# Side-chain replacements in a minibinder against Orientia ribosomal RNA small subunit methyltransferase A

The target was ribosomal RNA small subunit methyltransferase A from Orientia.

Target sequence: MIELPTVSQHMKLHKITANKSLGQHFLLDSNICNKIVSVAPNSITGKVVLEVGPGPGGLTRAILAHNPKKLIVIEKDASFIELLHEIPTMPSSKLEVICGDALNFDLSNIESNRIIIISNLPYNIGTQLIVQWLHQISFVEYMIIMLQDEVVERIISNHCSKTYGRITVLAQIVSDVRKCFKVPSRAFNPPPKVDSSVMLVSPKKHQLDRHTIENVQKITKLAFSTRRKKLKNCLSHLLTSINIPDEILNAQLHQRPEQLTPEQYVQLSRILL

Starting minibinder sequence: SLERIIAIAEYMAQIAAYAASLIRKYLDEVGDKVSEEEKRKTVAEYLRQVARVLRRQAKILEKELS

Predicted starting complex, target first:
């Protein structure tokens, strides 16, 4: 079997090395890259896939091996753009390379009903990207995301846990989230100082409208700014002009922010806003 | 160096051979599900992409020779 030259050989061709001042940690282990893609609940063949921060293309190659209809990669570091354009695809696949900031990319611009996101996210913008995508969850078939383990743990956490917060509520009102596996630091070159994990984000069958999601975000911003206060106190200026319609909701306002479930935050947002 | 020039040329040869193997794999996988006209269009577009890759790599080789 004819084998593709390694990512390391391809990087040497372009005289590219990791830049530690930019926080670059390349995932070059093909077994780990293949394991990430294998998390997919269905075949990605013939699908439109988005990858953010491909770097030299370790994960990119694993995605392309499954013959997607199209893989869109967004890379901010211009030094990788020539290299990325050179990664071979199946003839039935297309690779589109975008040089730019993923925070400025709108999923609605992709010509597809729904897309799959598979990414080892840049850690400095990873949380912001997830939040943006969760607001656009209707464009997503599912997401397979690698982030710092502590961020993944926060997203998947249960109410009443230490790590339960705003991003937890947002993720869990629009999707089912699952931690799939931890990625050892030795899989990266150079190794990062923190652990990483892969999570699967699957949109809920029945989606909340945008107005409801935005209102939940307004409430969680206020609620989680002062965790030790009761919700009645955190939300006091929203309550001055609104009648509380039932005793059960009023009892919830006497709880702390971390004690409410994501579903209870949806209920609260519909009454208060 | 001459060693790097040979490595670049060998890399280009590997890409071309790999691309050819992917064309064969594509044609085997689609079989009769895709018309002969569509197969030819797909392979022609793909070969143009491979040619662009090889041209970029040749520019790297030109820099090593100067």
């Amino acid at each position: 079997m004819i084998e593709l030259p390694t990512v390391s050989q391809h990087m040497k061709l372009h005289k590219i090395t990791a830049n530690k001042s930019l926080g670059q940690h390349f995932l070059l282990d093909s077994n780990i890259c293949n394991k990430i893609v294998s998390v997919a609940p269905n075949s990605i063949t013939g699908k439109v896939v988005l990858e953010v921060g491909p770097g030299p293309g370790g994960l990119t190659r694993a995605i392309l091996a499954h013959n997607p209809k199209k893989l869109i990669v967004i890379e901010k570091d211009a030094s990788f753009i020539e290299l990325l354009h050179e990664i071979p695809t199946m003839p039935s696949s297309k690779l589109e390379v975008i040089c730019g900031d993923a925070l400025n990319f709108d999923l609605s611009n992709i010509e597809s009903n729904r897309i799959i996101i598979i990414s080892n996210l840049p850690y400095n913008i990873g949380t912001q990207l997830i939040v943006q995508w969760l607001h656009q969850i209707s464009f997503v078939e599912y997401m397979i995301i690698m982030l710092q383990d502590e961020v993944v743990e926060r997203i998947i956490s249960n109410h009443c846990s230490k790590t339960y917060g705003r991003i937890t509520v947002l993720a869990q009102i629009v999707s089912d989230v699952r931690k799939c596996f931890k990625v050892p630091s030795r899989a990266f070159n150079p190794p990062p100082k923190v652990d990483s994990s892969v999570m699967l984000v699957s949109p809920k069958k029945h989606q909340l409208d945008r107005h409801t999601i935005e209102n939940v975000q307004k409430i969680t911003k206020l609620a989680f700014s002062t965790r030790r206060k009761k919700l009645k106190n955190c939300l006091s200026h929203l309550l001055t002009s609104i009648n509380i319609p039932d005793e059960i909701l009023n009892a919830q306002l006497h709880q702390r922010p971390e004690q409410l479930t994501p579903e209870q935050y949806v209920q609260l947002s519909r009454i208060l806003l | 160096s001459l060693e790097r020039i040979i490595a670049i040329a060998e890399y280009m040869a590997q890409i071309a051979a790999y691309a050819a193997s992917l064309i064969r794999k594509y044609l085997d996988e689609v079989g009769d599900k895709v018309s002969e006209e569509e197969k030819r269009k797909t392979v022609a577009e793909y070969l143009r992409q491979v040619a662009r890759v090889l041209r970029r790599q040749a520019k790297i080789l030109e820099k090593e020779l100067s």

All structures and outcomes here were predicted by computation, and none was tested by experiment.

## Y46M

Y46, on the binder's second helix, lay against target T89, M90 and P91 and hydrogen-bonded to the T89 backbone. The takeaway for Y46M was that predicted binding held steady, and the starting design remained the parent sequence, the one on which new candidates were built. Methionine kept only the P91 contact. Gains elsewhere may have compensated, as binder L22 reached target P88 and T89, and binder Y11 hydrogen-bonded to target E86.

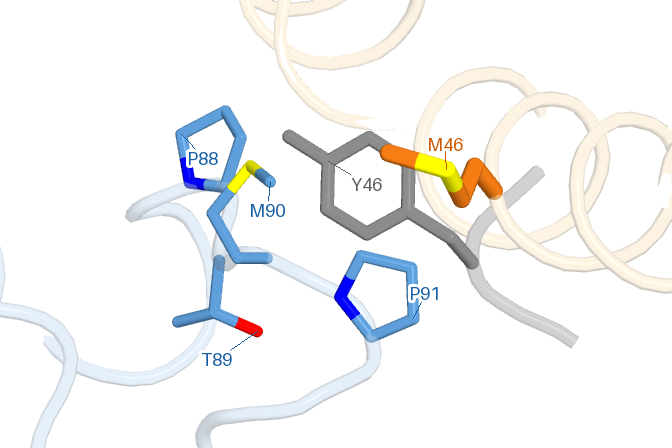
Y46M is shown with the old side chain gray, the new one orange, and target P88, T89, M90 and P91 blue. These views use one predicted model apiece and draw its polar contacts as dashes; the discussion ignores those that don't recur across predictions.

## L22F and E64V

L22, on the binder's first helix, touched target M90, while E64 on the second formed a salt bridge with target K15. With L22F and E64V, binding was predicted to be far weaker than for the parent sequence, which was retained. The candidate could not be placed reliably on the target. Loss of the charge pair or crowding by the new ring could have been responsible.

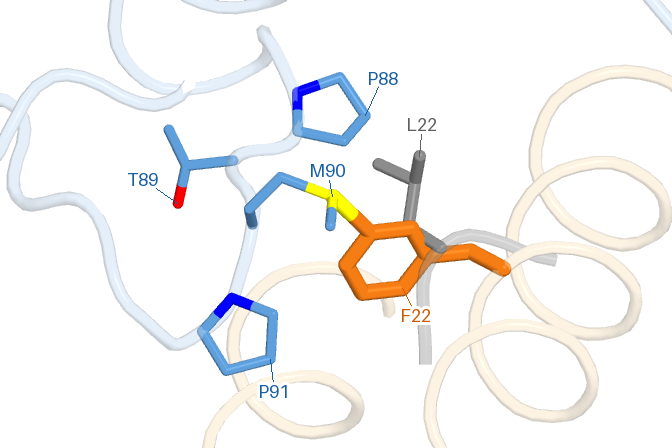
Binder L22F is shown beside target P88, T89, M90 and P91.

## Y26H and E64R

This candidate replaced binder Y26, which rested on target P91 and S92, and binder E64, the partner of target K15. The predicted outcome was a large loss of affinity, and neither replacement was kept. No dependable model of the complex emerged. Arginine would have put a positive charge near the target lysine, a plausible penalty, although the histidine's share was not isolated.

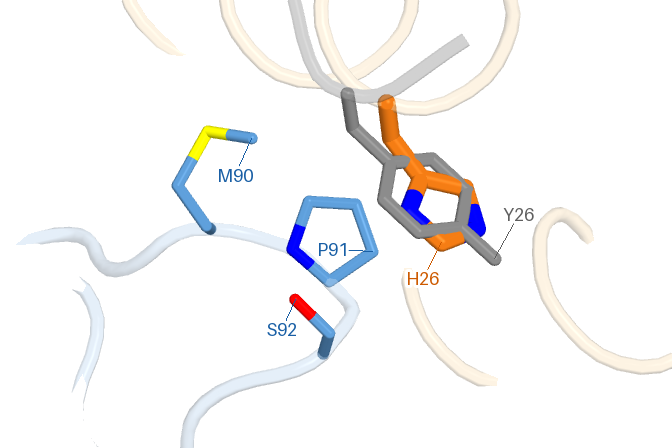
Binder Y26H is shown with target M90, P91 and S92.

## K25F

K25, on the binder's first helix, leaned on target M90. The upshot of K25F was that predicted binding deteriorated, so the lysine stayed. The bound arrangement was too uncertain for contacts to explain the result. Aromatic rings often pair well with methionine, but a rigid ring may have fitted this spot less easily than a flexible chain.

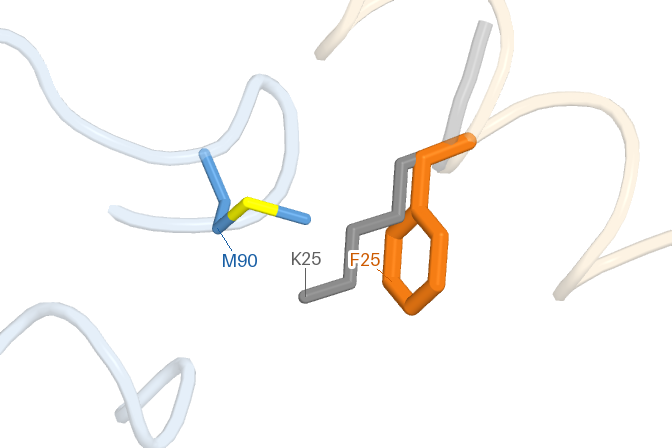
Binder K25F is shown next to target M90.

## R4K and A17F

On the binder's first helix, R4 hydrogen-bonded to the backbone of target K12 and L13, and A17 touched target I2. R4K with A17F greatly weakened computed binding relative to the parent sequence, and the pair was dropped. With no trustworthy placement of the binder, the cause remained open. Lysine may have been a poor substitute for arginine's broad array of hydrogen-bond donors, or phenylalanine too large for the alanine's space.

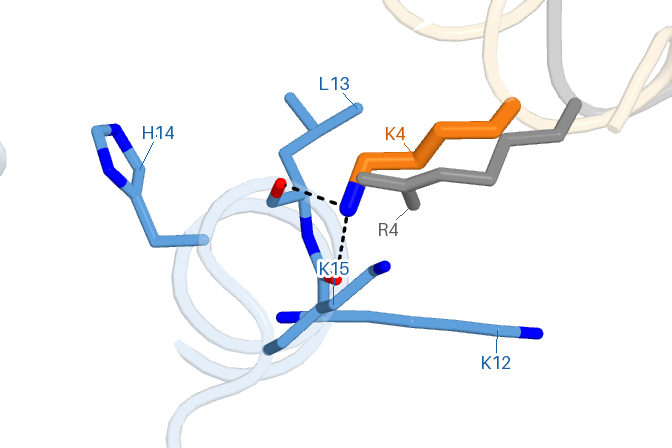
Binder R4K is shown with target K12, L13, H14 and K15.

## E29Y and V53K

Binder E29, on the first helix, only grazed target N67 and M90, whereas binder V53, on the second, sat against target E86. For E29Y with V53K, the prediction was a loss of affinity, and the parent sequence stood. Lysine might have been expected to pair with E86, but no reliable structure supported this. A compact nonpolar side chain perhaps suited position 53 better, though the tyrosine could also have contributed.

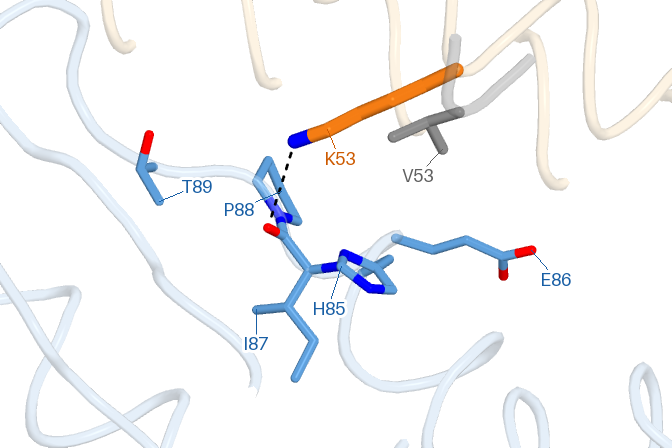
Binder V53K is shown beside the target segment from H85 to T89.

## A7F

A7, on the binder's first helix, made no consistent contact with the target. The takeaway for A7F was that predicted binding improved greatly, and this candidate became the parent sequence. The ring lay against target Q9, K12 and L13, probably covering leucine and the aliphatic stems of its polar neighbors where alanine had been too short. That apparently outweighed the loss of binder Y11's hydrogen bond to target H10 and of binder Y46's contact with target M90.

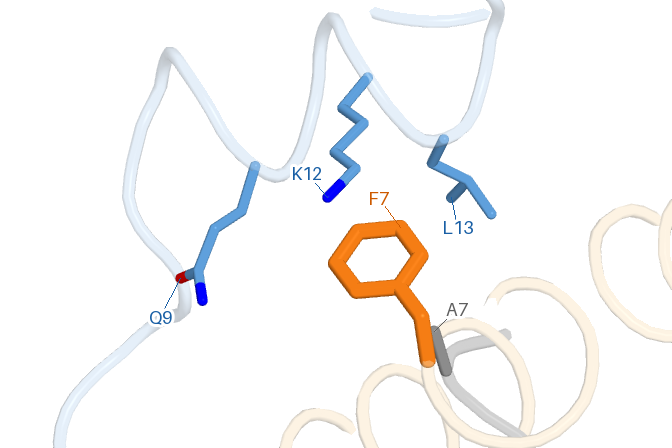
Binder A7F is shown with target Q9, K12 and L13.

## I15F

Farther along the same helix, binder I15 touched target P5. With I15F, modelled binding was stronger than for the parent sequence, and the replacement was carried forward. Phenylalanine instead met target L4 and P88, spanning nonpolar residues from separate loops. Its longer reach likely accounted for the gain, which came although binder Q57 lost its hydrogen bond to target E86.

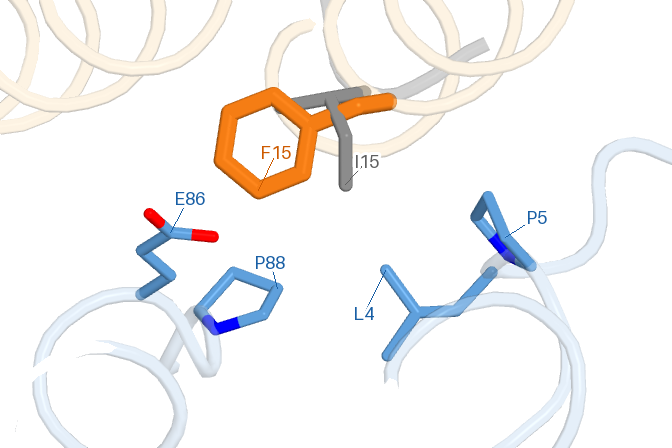
Binder I15F is shown among target L4, P5, E86 and P88.

## Y46F

Binder Y46 now contacted target T89 and P91 and still hydrogen-bonded to the T89 backbone. The predicted outcome of Y46F was essentially no change in affinity, so tyrosine was retained. Phenylalanine touched only P91, while target E86 exchanged a salt bridge with binder R56 for a hydrogen bond with binder Q57. Like Y46M, this suggested that the tyrosine's hydrogen bond brought little net benefit.

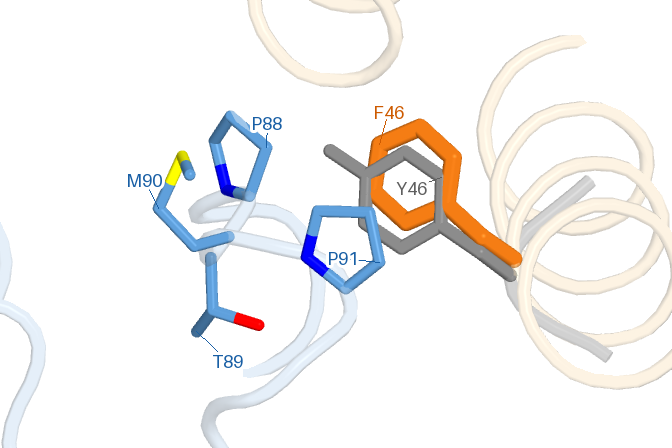
Binder Y46F is shown with target P88, T89, M90 and P91.

## I23V and T42S

Target P91 was brushed by I23 of the binder's first helix and met more fully by T42 of the second. On shortening both, through I23V and T42S, expected binding held steady, and the parent sequence was unchanged. Valine made no lasting contact, and serine scarcely reached P91. Binder Y46 also lost its hydrogen bond to target T89, which binder L22 now touched. The removed methyl groups seemed to matter little.

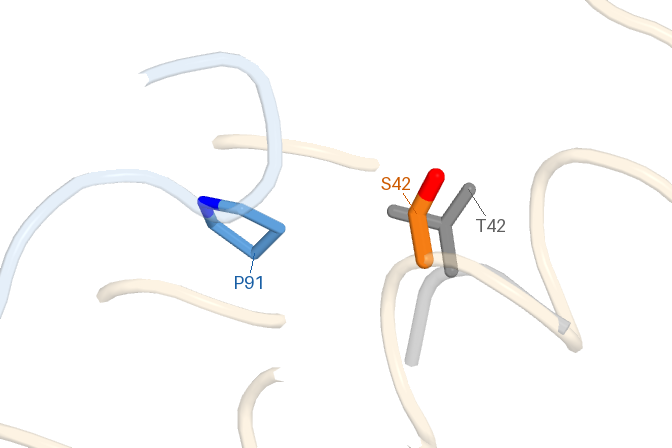
Binder T42S is shown beside target P91.

## L22K and Q57F

Binder L22 lay on target M90, and binder Q57, on the second helix, touched target L13. L22K with Q57F improved predicted binding relative to the parent sequence, and both were adopted. F57 contacted target L13 and E86, while K22 only skimmed M90. Binder S21 and E45 gained contacts with target I2 and P91, respectively. Binder Y26 moved from target P91 and S92 to M90, which binder K25 left. Fuller burial of L13 was a plausible cause, but neither replacement was tried alone.

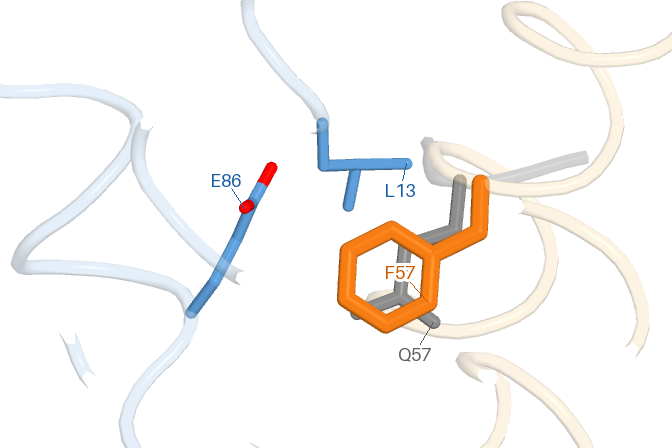
Binder Q57F is shown with target L13 and E86.

## R56E

R56, on the binder's second helix, rested against target E86. For the charge reversal R56E, the prediction was no appreciable change in affinity, and arginine stayed. The glutamate lay near the like charge of target E82, while binder R52 gained a hydrogen bond to the backbone of target H85. These effects may have cancelled, or solvent may have screened the repulsion.

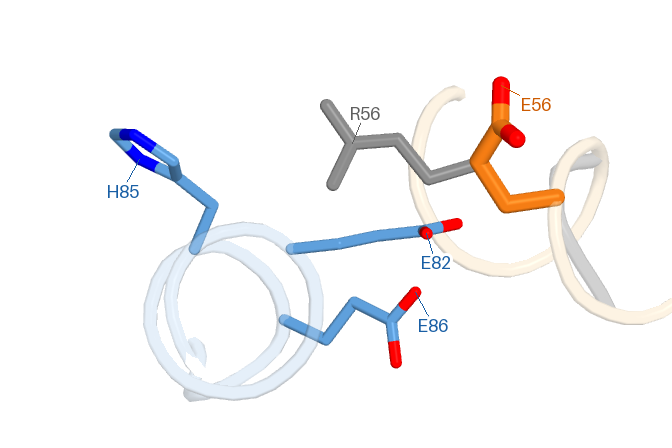
Binder R56E is shown near target E82, H85 and E86.

## V34K and Q49N

V34, in the binder's loop, had no persistent target contact. Binder Q49, on the second helix, touched target P88 and hydrogen-bonded to the T89 backbone. The upshot of V34K with Q49N was that computed binding stayed level, and neither was kept. Lysine remained unengaged, and the shorter asparagine hardly reached P88 and T89. A new salt bridge from binder R56 to target E82, and a hydrogen bond from binder R52 to the target H85 backbone, possibly made up the difference.

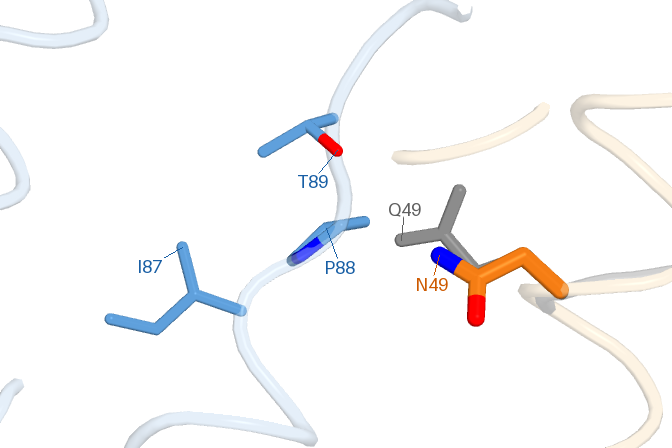
Binder Q49N is shown with target I87, P88 and T89.

## R4Y

Binder R4 hydrogen-bonded to the backbone of target K12 and L13 but lay against the positively charged K15. With R4Y, predicted binding was about equal to that of the parent sequence, which was retained. Tyrosine kept the L13 hydrogen bond and touched L13 and K15, while binder R56 formed salt bridges with target E82 and E86. Relief of charge repulsion may have helped balance the lost bond to K12.

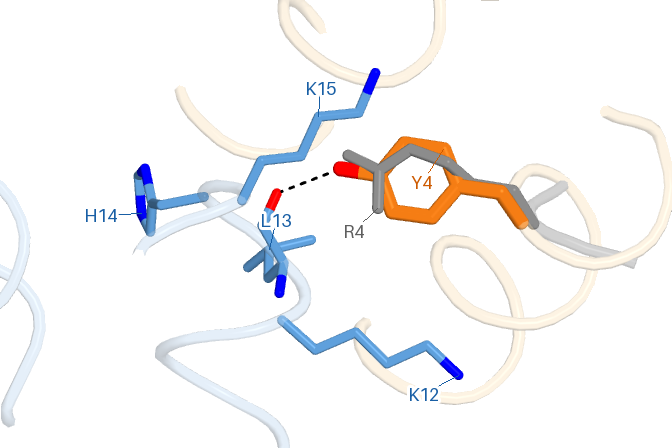
Binder R4Y is shown beside target K12, L13, H14 and K15.

## F15Y and R52Q

Binder F15 spanned target L4 and P88, and binder R52, on the second helix, lightly touched target H85. The predicted outcome of F15Y with R52Q was a loss of affinity, and the candidate was set aside. Tyrosine kept the ring's contacts and hydrogen-bonded to the backbone of target E86, while glutamine made no regular contact. Packing around target M90 and P91 also shifted. Stripping water from the hydroxyl may have cost more than its bond returned, though R52Q could not be excluded as the cause.

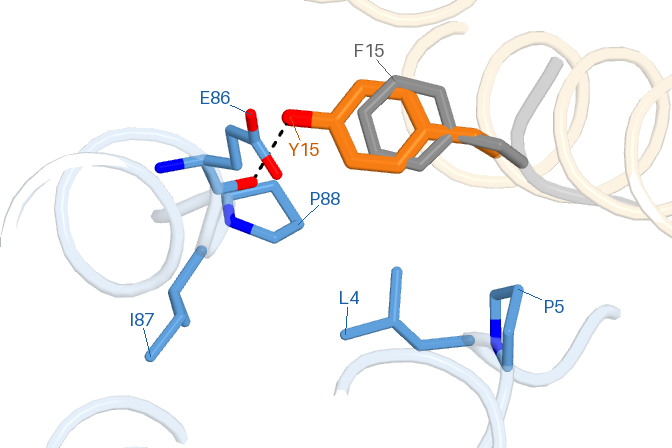
Binder F15Y is shown among target L4, P5, E86, I87 and P88.

## K25I and Y26H

In this parent sequence, binder K25 no longer engaged the target consistently, and its neighbor Y26 touched target M90. The takeaway for K25I with Y26H was that predicted binding held steady, and neither was adopted. Isoleucine found no partner, and histidine preserved the M90 contact. This tolerance pointed to E64R as the likelier cause of the earlier predicted loss with Y26H, although the surrounding sequence had since changed.

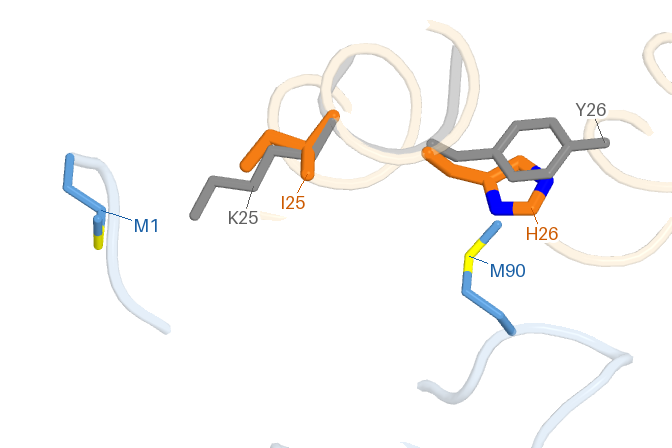
Binder Y26H and K25I are shown with target M1 and M90.

## The design with A7F, I15F, L22K and Q57F

The best design overall carried A7F, I15F, L22K and Q57F. Its predicted binding was far better than that of the start, and its interface was modelled with confidence.

Final sequence: SLERIIFIAEYMAQFAAYAASKIRKYLDEVGDKVSEEEKRKTVAEYLRQVARVLRRFAKILEKELS

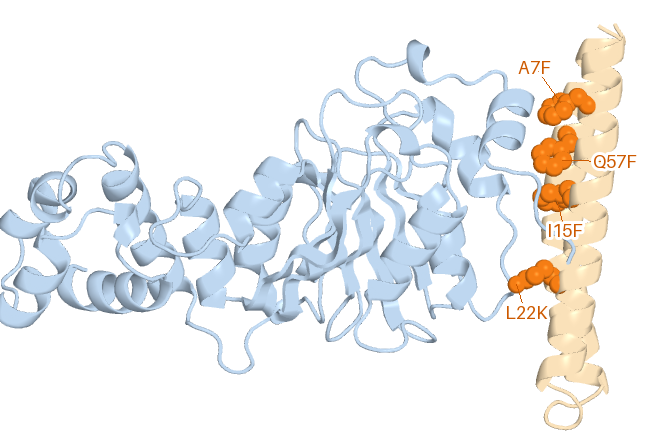
The whole final complex is shown with the target pale blue, the binder pale orange, and side chains that differ from the start as orange spheres.

## What the predictions favored

The predictions favored aromatic packing on the target's nonpolar surface. The clearest cases were phenylalanine at binder position 7, against target Q9, K12 and L13, and at position 15, between target L4 and P88. Phenylalanine at 57, against target L13 and E86, was favored in combination with lysine at 22. Binder I8, Y11, Y18 and I60 also covered these patches but were never varied.

Near target K15, the results supported keeping glutamate at binder position 64, although it was only ever replaced alongside another residue. At binder position 4, arginine and tyrosine both reached the target backbone and served about equally. Binder positions 26, 42, 46, 49 and 56 each tolerated some change, and individual hydrogen bonds were a poor guide to predicted affinity.

The predictions argued against phenylalanine at binder position 25 and, most strongly, against the pairs L22F with E64V, Y26H with E64R, and R4K with A17F. They also disfavored E29Y with V53K, and F15Y with R52Q, each of which put a polar group into a nonpolar contact position.